The target is an inorganic diphosphatase from the Terrabacteria group, an enzyme that splits pyrophosphate into phosphate.

Target sequence: MENYLGKRVNVIIDRPLGSNHPKYNLIYTLNYGYIPNTISGDGKEFDCYIIGEFEPLKKYEGYVVAIIKRENDVEDKLVVCREFNKYNKDQIKSLVEFQERFFKSQVVTMIK

The starting binder is a helical miniprotein of 66 residues: SSELFKVFLEMQRVLQEGDPNAKEELIKLFNRFKQLLEEQNAEDDDFFQLMYKIIKRIVERLQEQQ

Modelled complex:
């Protein structure tokens, strides 16, 4: 997963900003989706948070600017943004807190 | 700065808890967030503007569901 840092990716949004999770009382405060044709440790495509956007989307092209490392590595998430270095770790952490508050995780950014 | 972060996180907490009073509390916090942006001269800060716009969109959706 770390080899995705800095790469340009195409994301399909399946949880648009403002949408409700189908089972839990969770409202998405970011667009959330996946990178098609990828395989994570649990056999599913890589999940992604989109940051820097404030409208609901259907798709997004951007760069992987961070990884959310959960204690269970099979559930790590990518963070995708139009621009590099626009948001620091604390800002990214606050943006993903709506879902990540339920997990022990850390933000890993690109080293430049 | 830190107060703006605290208010944003509180808004997310309130939004996610599903409390019957969540809409009213969220709107109060959102109005406080707007006031803090002005008081701290943070209206031109890209990150706080992103926060503002995200919550504004969600508040608008909640108000449309009445």
């Amino acid at each position: 997963m770390e080899n995705y840092l800095g790469k340009r990716v195409n994301v399909i949004i399946d949880r648009p900003l403002g949408s409700n999770h189908p089972k839990y009382n969770l409202i998405y405060t970011l667009n959330y989706g996946y990178i098609p044709n990828t395989i994570s440790g649990d056999g599913k495509e890589f999940d992604c948070y989109i940051i820097g956007e404030f409208e609901p989307l259907k798709k997004y092209e951007g760069y992987v600017v961070a990884i959310i490392k959960r204690e269970n590595d099979v559930e790590d998430k990518l963070v995708v943004c139009r621009e590099f270095n626009k948001y620091n770790k604390d800002q990214i952490k606050s943006l993903v807190e709506f879902q990540e508050r339920f997990f022990k995780s850390q933000v890993v950014t690109m080293i430049k | 700065s830190s107060e703006l972060f605290k208010v944003f996180l509180e808004m997310q907490r309130v939004l996610q808890e599903g409390d019957p009073n969540a809409k009213e509390e969220l709107i109060k916090l959102f109005n406080r967030f707007k006031q803090l942006l002005e008081e701290q001269n943070a209206e031109d800060d890209d990150f706080f503007q992103l926060m503002y716009k995200i919550i504004k969109r969600i508040v608008e959706r909640l108000q449309e569901q009445q």

The site combines a helical stretch of the target, including S94, L95, E97, F98 and R101, with loops bearing L17, I27, T29, F54 and Y87. The binder meets it with helices 1 and 3. Each variant is built on the best design so far, called the template. All structures and outcomes here come from computation, not from experiment.

Variant 1 carries F5Y, M51L and E60K. In the template, F5 rests on target Q91 and S94, M51 grazes S94, and E60 makes no lasting contact. No effect on affinity is expected. Y5 keeps only S94, L51 brushes target L95 and K60 stays free, suggesting that these positions are tolerant.

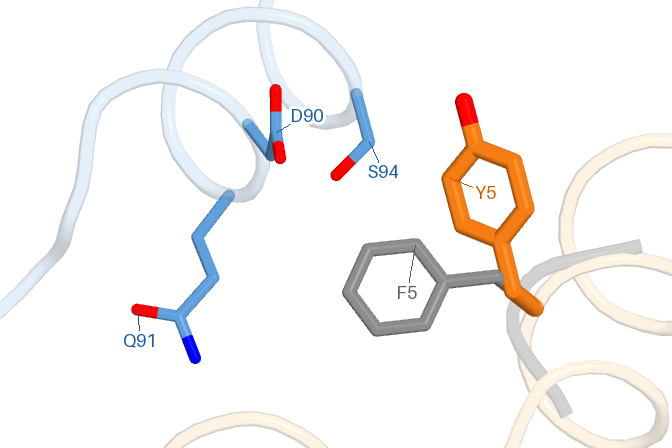
F5Y near target D90, Q91 and S94, with the old side chain gray, the new one orange and target residues blue. Only one of the repeated predictions is pictured each time, with dashes for its possible hydrogen bonds; some don't hold up in repeat predictions, and the text doesn't count them.

Variant 2 combines L9W, L15K and E17M. L9 lies against target S94 and E97, L15 against I27, and E17 just reaches N25. The complex is predicted to form about as readily as before. W9 and K15 make only glancing contacts, but M17 engages target N20 and I27, perhaps in compensation.

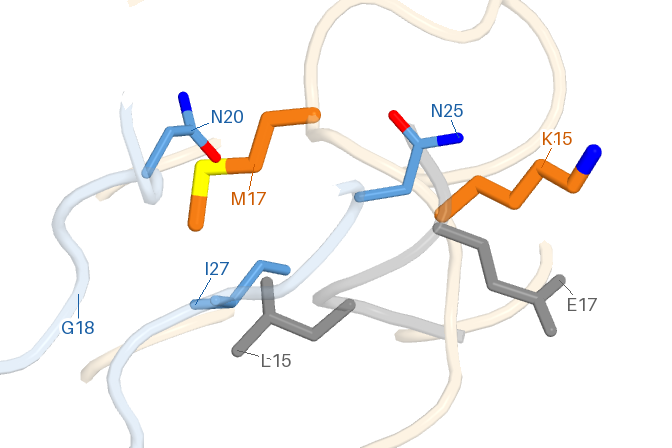
E17M and L15K near target N20, N25 and I27, with the old binder laid onto the new pose.

Variant 3 pairs F8S with L50F. F8, in helix 1, covers target S94 and L95, while L50, in helix 3, nestles among G52, E53, F54, Y87 and L95. The computed verdict is strongly destabilizing for binding. S8 loses contact, and F50 trades target Y87 for L30. Either lost nonpolar surface or a poorly fitting ring could be responsible.

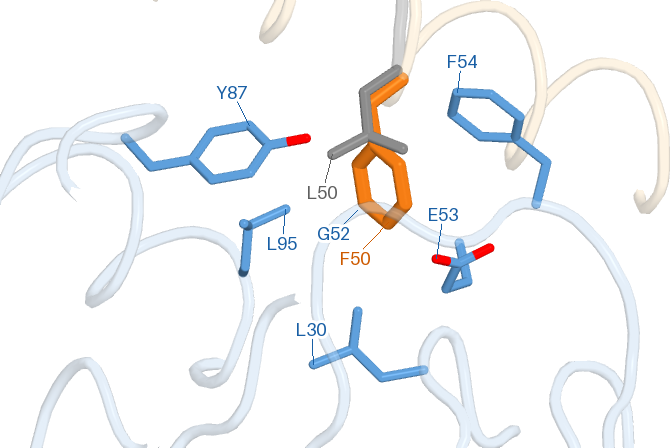
L50F among target L30, F54, Y87 and L95.

Variant 4 makes the swaps F5S and R61W. F5 touches target Q91 and S94, and R61 hydrogen-bonds to the backbone of target G18. Predicted affinity seems to stay where it was. S5 makes no steady contact, while W61 spreads over target L17, G18 and P56, possibly offsetting the loss.

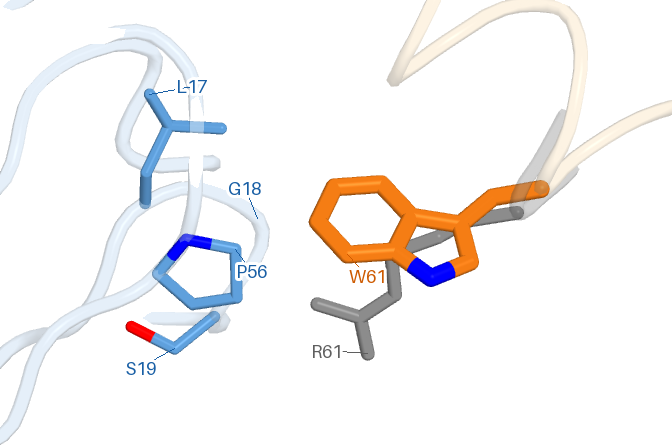
R61W beside target L17, G18, S19 and P56.

Variant 5 introduces Q12F, Q16M and F47Q. Q12 hydrogen-bonds to target T29 and the backbone of S94 and F98, Q16 bonds to N25 and I27, and F47 contacts Y87, Q91 and L95. These swaps sharply lower modelled affinity. No reliable pose emerges, so contacts cannot explain the result.

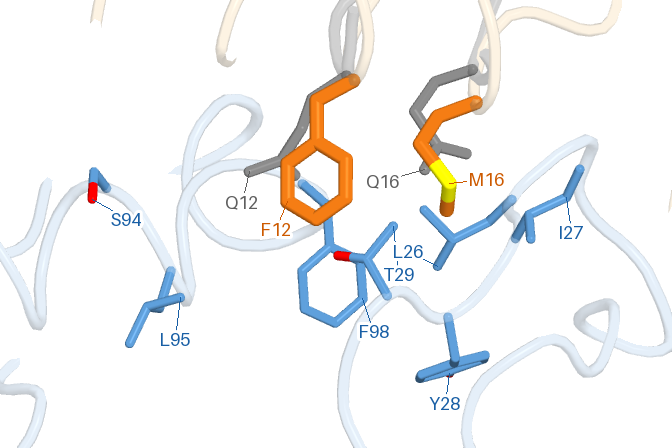
Q16M and Q12F, laid onto the template's pose, near target I27, T29 and F98.

Variant 6 joins Q12M to R57Y. Q12 bonds to target T29, while R57 touches L17 and forms a salt bridge with E55. The modelled interaction roughly keeps the template's strength. M12 leans on target T29, and Y57 on L17 and P56, so packing may substitute for the polar contacts.

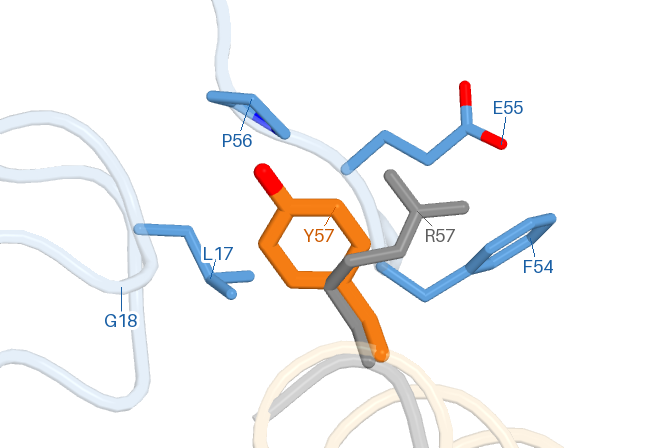
R57Y beside target L17, E55 and P56.

Variant 7 carries L15R and I58R. L15 sits on target I27, and I58 skims L17 and Y28. The expected effect on affinity is severely detrimental. The binder cannot be placed with confidence, and two added charges plausibly suit this largely nonpolar patch poorly.

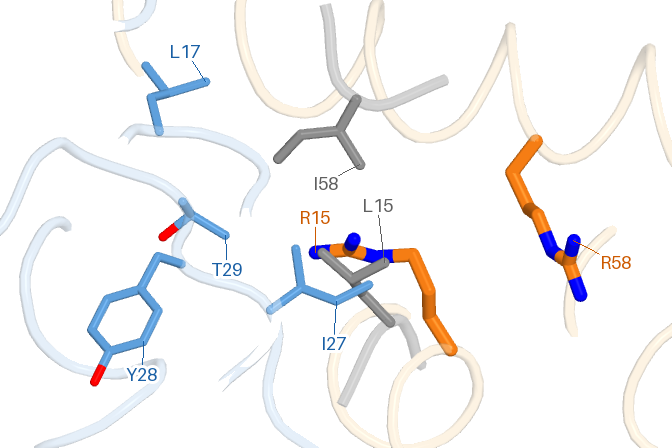
L15R and I58R near target L17, I27, Y28 and T29.

Variant 8 alters helix 1 with F8Q, Q12L and Q16M. F8 covers target S94 and L95, and the glutamines bond to partners including T29 and I27. The complex is predicted to form far less readily. Q8 bonds to target S94, L12 touches T29, and M16 shifts to E97, F98 and R101. Losing the ring and the loop hydrogen bonds may both contribute.

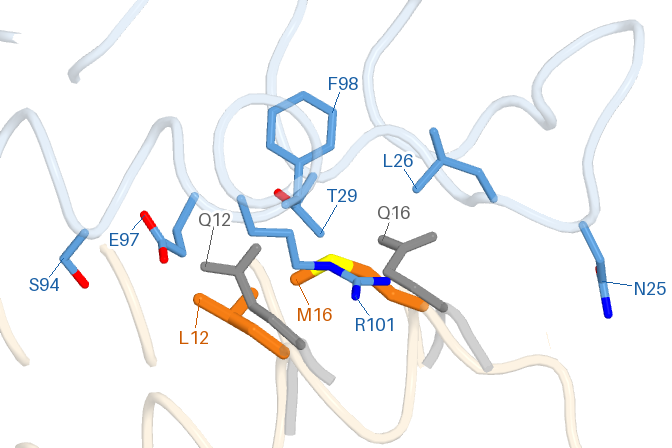
Q16M and Q12L near target T29, E97, F98 and R101.

Variant 9 pairs K34E with L50H. K34, in helix 2, has no stable target contact, whereas L50 fills the pocket lined by target F54, Y87 and L95. The pair is computed to destabilize binding greatly. E34 stays free, and H50 bonds to the backbone of target G52, which probably fails to repay burying a polar ring.

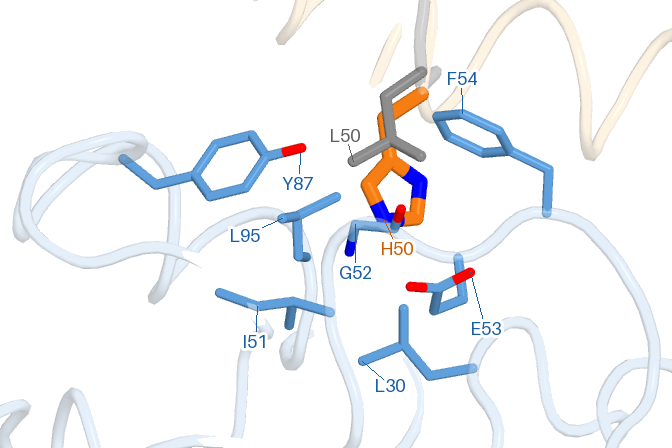
L50H among target G52, F54, Y87 and L95.

Variant 10 combines L9I, Q12W and D46E. L9 contacts target S94 and E97, Q12 bonds to T29, and D46 grazes K86. Affinity appears lower in the prediction. I9 loses contact, E46 still only grazes, and W12 meets target T29 without hydrogen bonds, perhaps being too bulky there.

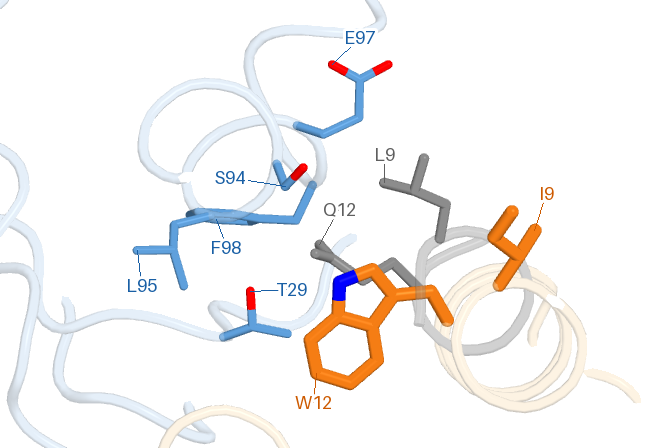
Q12W and L9I near target T29, S94 and E97.

Variant 11 introduces Q16M, L50F and K53L. Q16 holds the target loop from N25 to I27, while L50 and K53 both touch target F54. Together the swaps cut predicted affinity steeply. Without a trustworthy pose the cause stays open, though Q16M and L50F each featured in earlier losses.

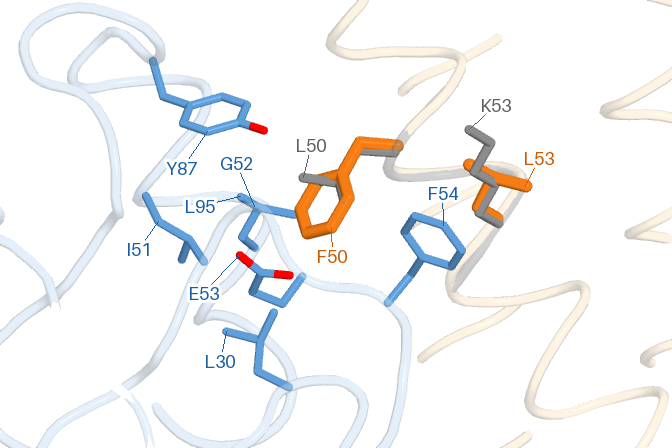
L50F and K53L near target F54, Y87 and L95.

Variant 12 carries Q16N and L50N, replacing residues that contact target I27 and the F54 pocket, respectively. The modelled interaction loses much of the template's strength. Again no dependable pose results, but a small amide is likely a poor filler for a hydrophobic pocket.

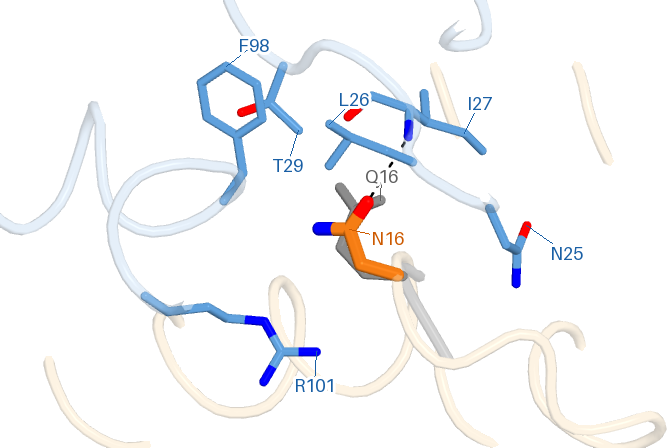
Q16N near target N25, L26 and I27.

Variant 13 couples L50H with R61K. L50 occupies the pocket, and R61 bonds to target G18. The predicted effect on affinity is highly detrimental. H50 again bonds to target G52, and K61 hardly reaches G18. As in variant 9, binder I54 loses target F54, which points toward the shared histidine.

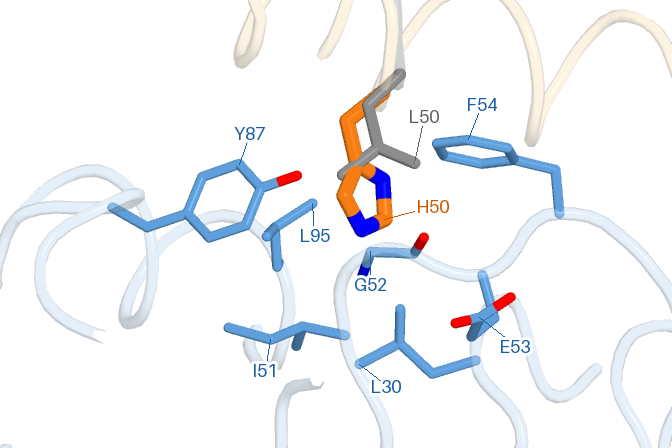
L50H beside target G52, E53, F54 and Y87.

Variant 14 makes the swaps F8D, D46E and R61N. F8 rests on target S94 and L95, D46 brushes K86, and R61 bonds to G18. The complex is expected to form less readily. E46 gains a salt bridge to target K86, apparently too little to make up for D8 and N61, which are left with scant contact or none.

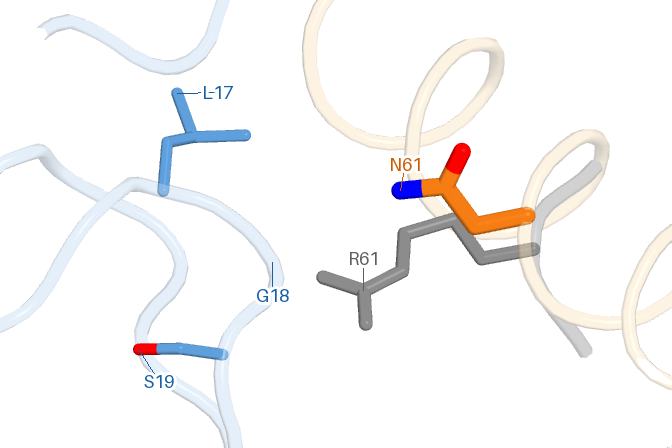
R61N beside target L17, G18 and S19.

Variant 15 combines L50H, I54V and R61K in helix 3. L50 sits in the pocket, I54 spans target T29 and F54, and R61 meets G18. The computed verdict is heavily destabilizing for binding. H50 and K61 behave as in variant 13, and V54 retains only target T29. Histidine remains the likeliest cause.

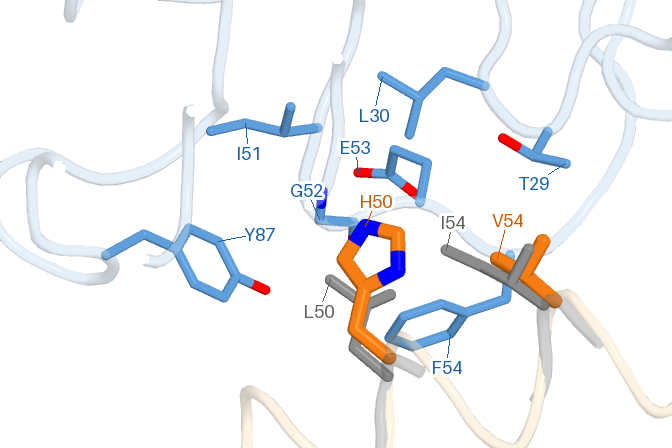
L50H and I54V near target T29, G52 and F54.

Variant 16 pairs Q12W with R57Y. Q12 bonds to target T29, and R57 pairs with E55. Predicted affinity comes out lower. W12 lies against target T29 and F98, and Y57 against L17 and P56. Only position 12 differs from variant 6, so tryptophan serves less well than methionine, probably through its rigid bulk.

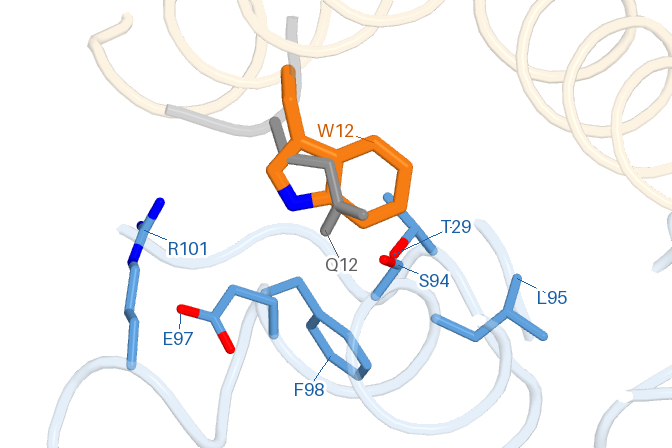
Q12W among target T29, S94 and F98.

Variant 17 introduces L9A, R57V and R61K. L9 touches target S94 and E97, R57 contacts L17 and E55, and R61 bonds to G18. These swaps raise predicted affinity, and all three enter the template. A9 makes no steady contact, V57 keeps target L17 without the salt bridge, and K61 rests on G18. The contacts do not explain the gain, although smaller side chains may let the helices settle better.

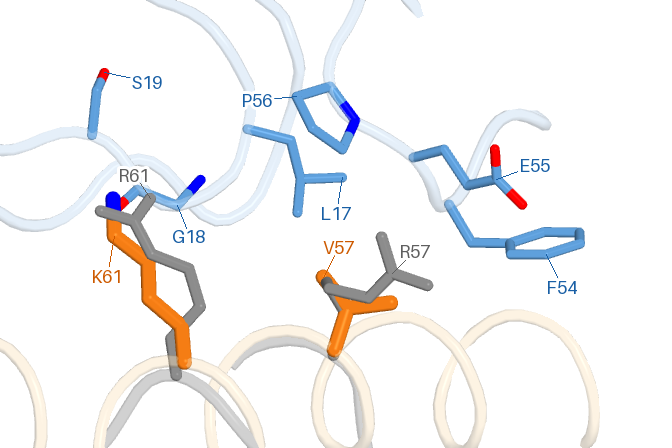
R57V and R61K near target L17, G18, E55 and P56.

Variant 18 adds Q12N and R13D in helix 1. In the new template, Q12 bonds to target T29 and touches F98, while R13 grazes R101. The modelled interaction gains strength, and both swaps are kept. N12 bonds to target E97 while retaining F98, and D13 forms a salt bridge with R101. Turning like charges into an opposite pair plausibly helps, but neither swap is tested alone.

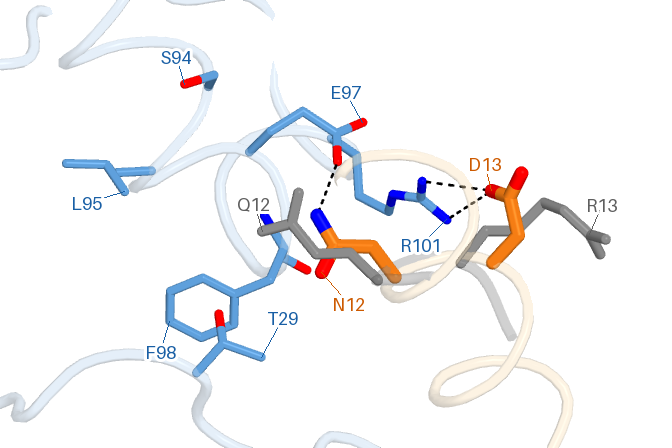
Q12N and R13D near target T29, E97, F98 and R101.

Variant 19 carries L50I and K53E. L50 contacts target G52, E53, F54, Y87 and L95, and K53 lies on F54. The expected effect on affinity is detrimental. The new glutamate still touches target F54, but I50 keeps only F54 and Y87, suggesting that shape matters here as well as hydrophobicity.

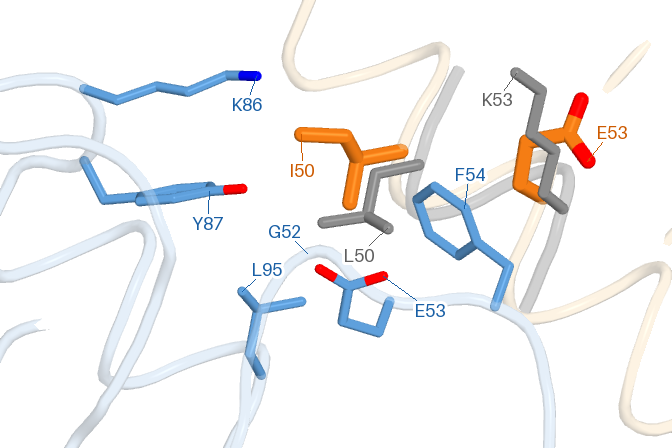
L50I and K53E near target F54, Y87 and L95.

The best design is variant 18, which carries L9A, Q12N, R13D, R57V and R61K and is predicted to bind far better than the starting binder.

Its sequence: SSELFKVFAEMNDVLQEGDPNAKEELIKLFNRFKQLLEEQNAEDDDFFQLMYKIIKVIVEKLQEQQ

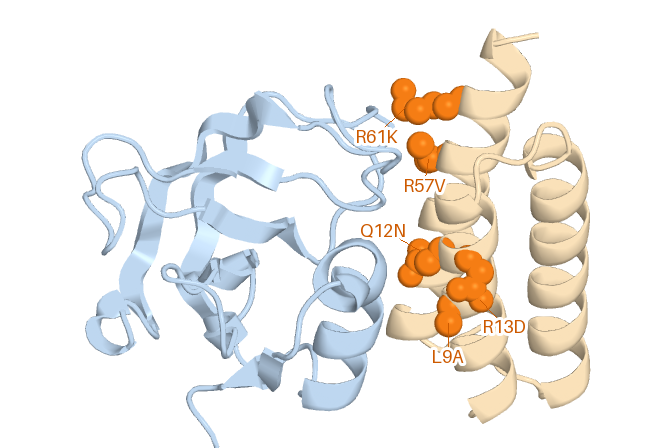
The final complex, with the target pale blue, the binder pale orange and the changed side chains as orange spheres.

For this target, the predictions favor a hydrophobic center: binder L50 in the pocket of target F54, Y87 and L95, supported by binder F8, F47 and I54, with binder L15 and I58 on target I27 and T29. Every variant that replaces L50 or F8 fares worse, though always alongside other swaps.

Around that center they favor, as a pair, a small amide at binder position 12 facing target E97 and an acid at 13 facing target R101. Alanine at 9, valine at 57 and lysine at 61 are likewise favored as a group. Binder Q16 seems worth keeping for its hydrogen bonds, while position 5 appears tolerant. The predictions argue against polar or aromatic residues at 50, polar residues at 8, large rings at 12, and arginines at both 15 and 58.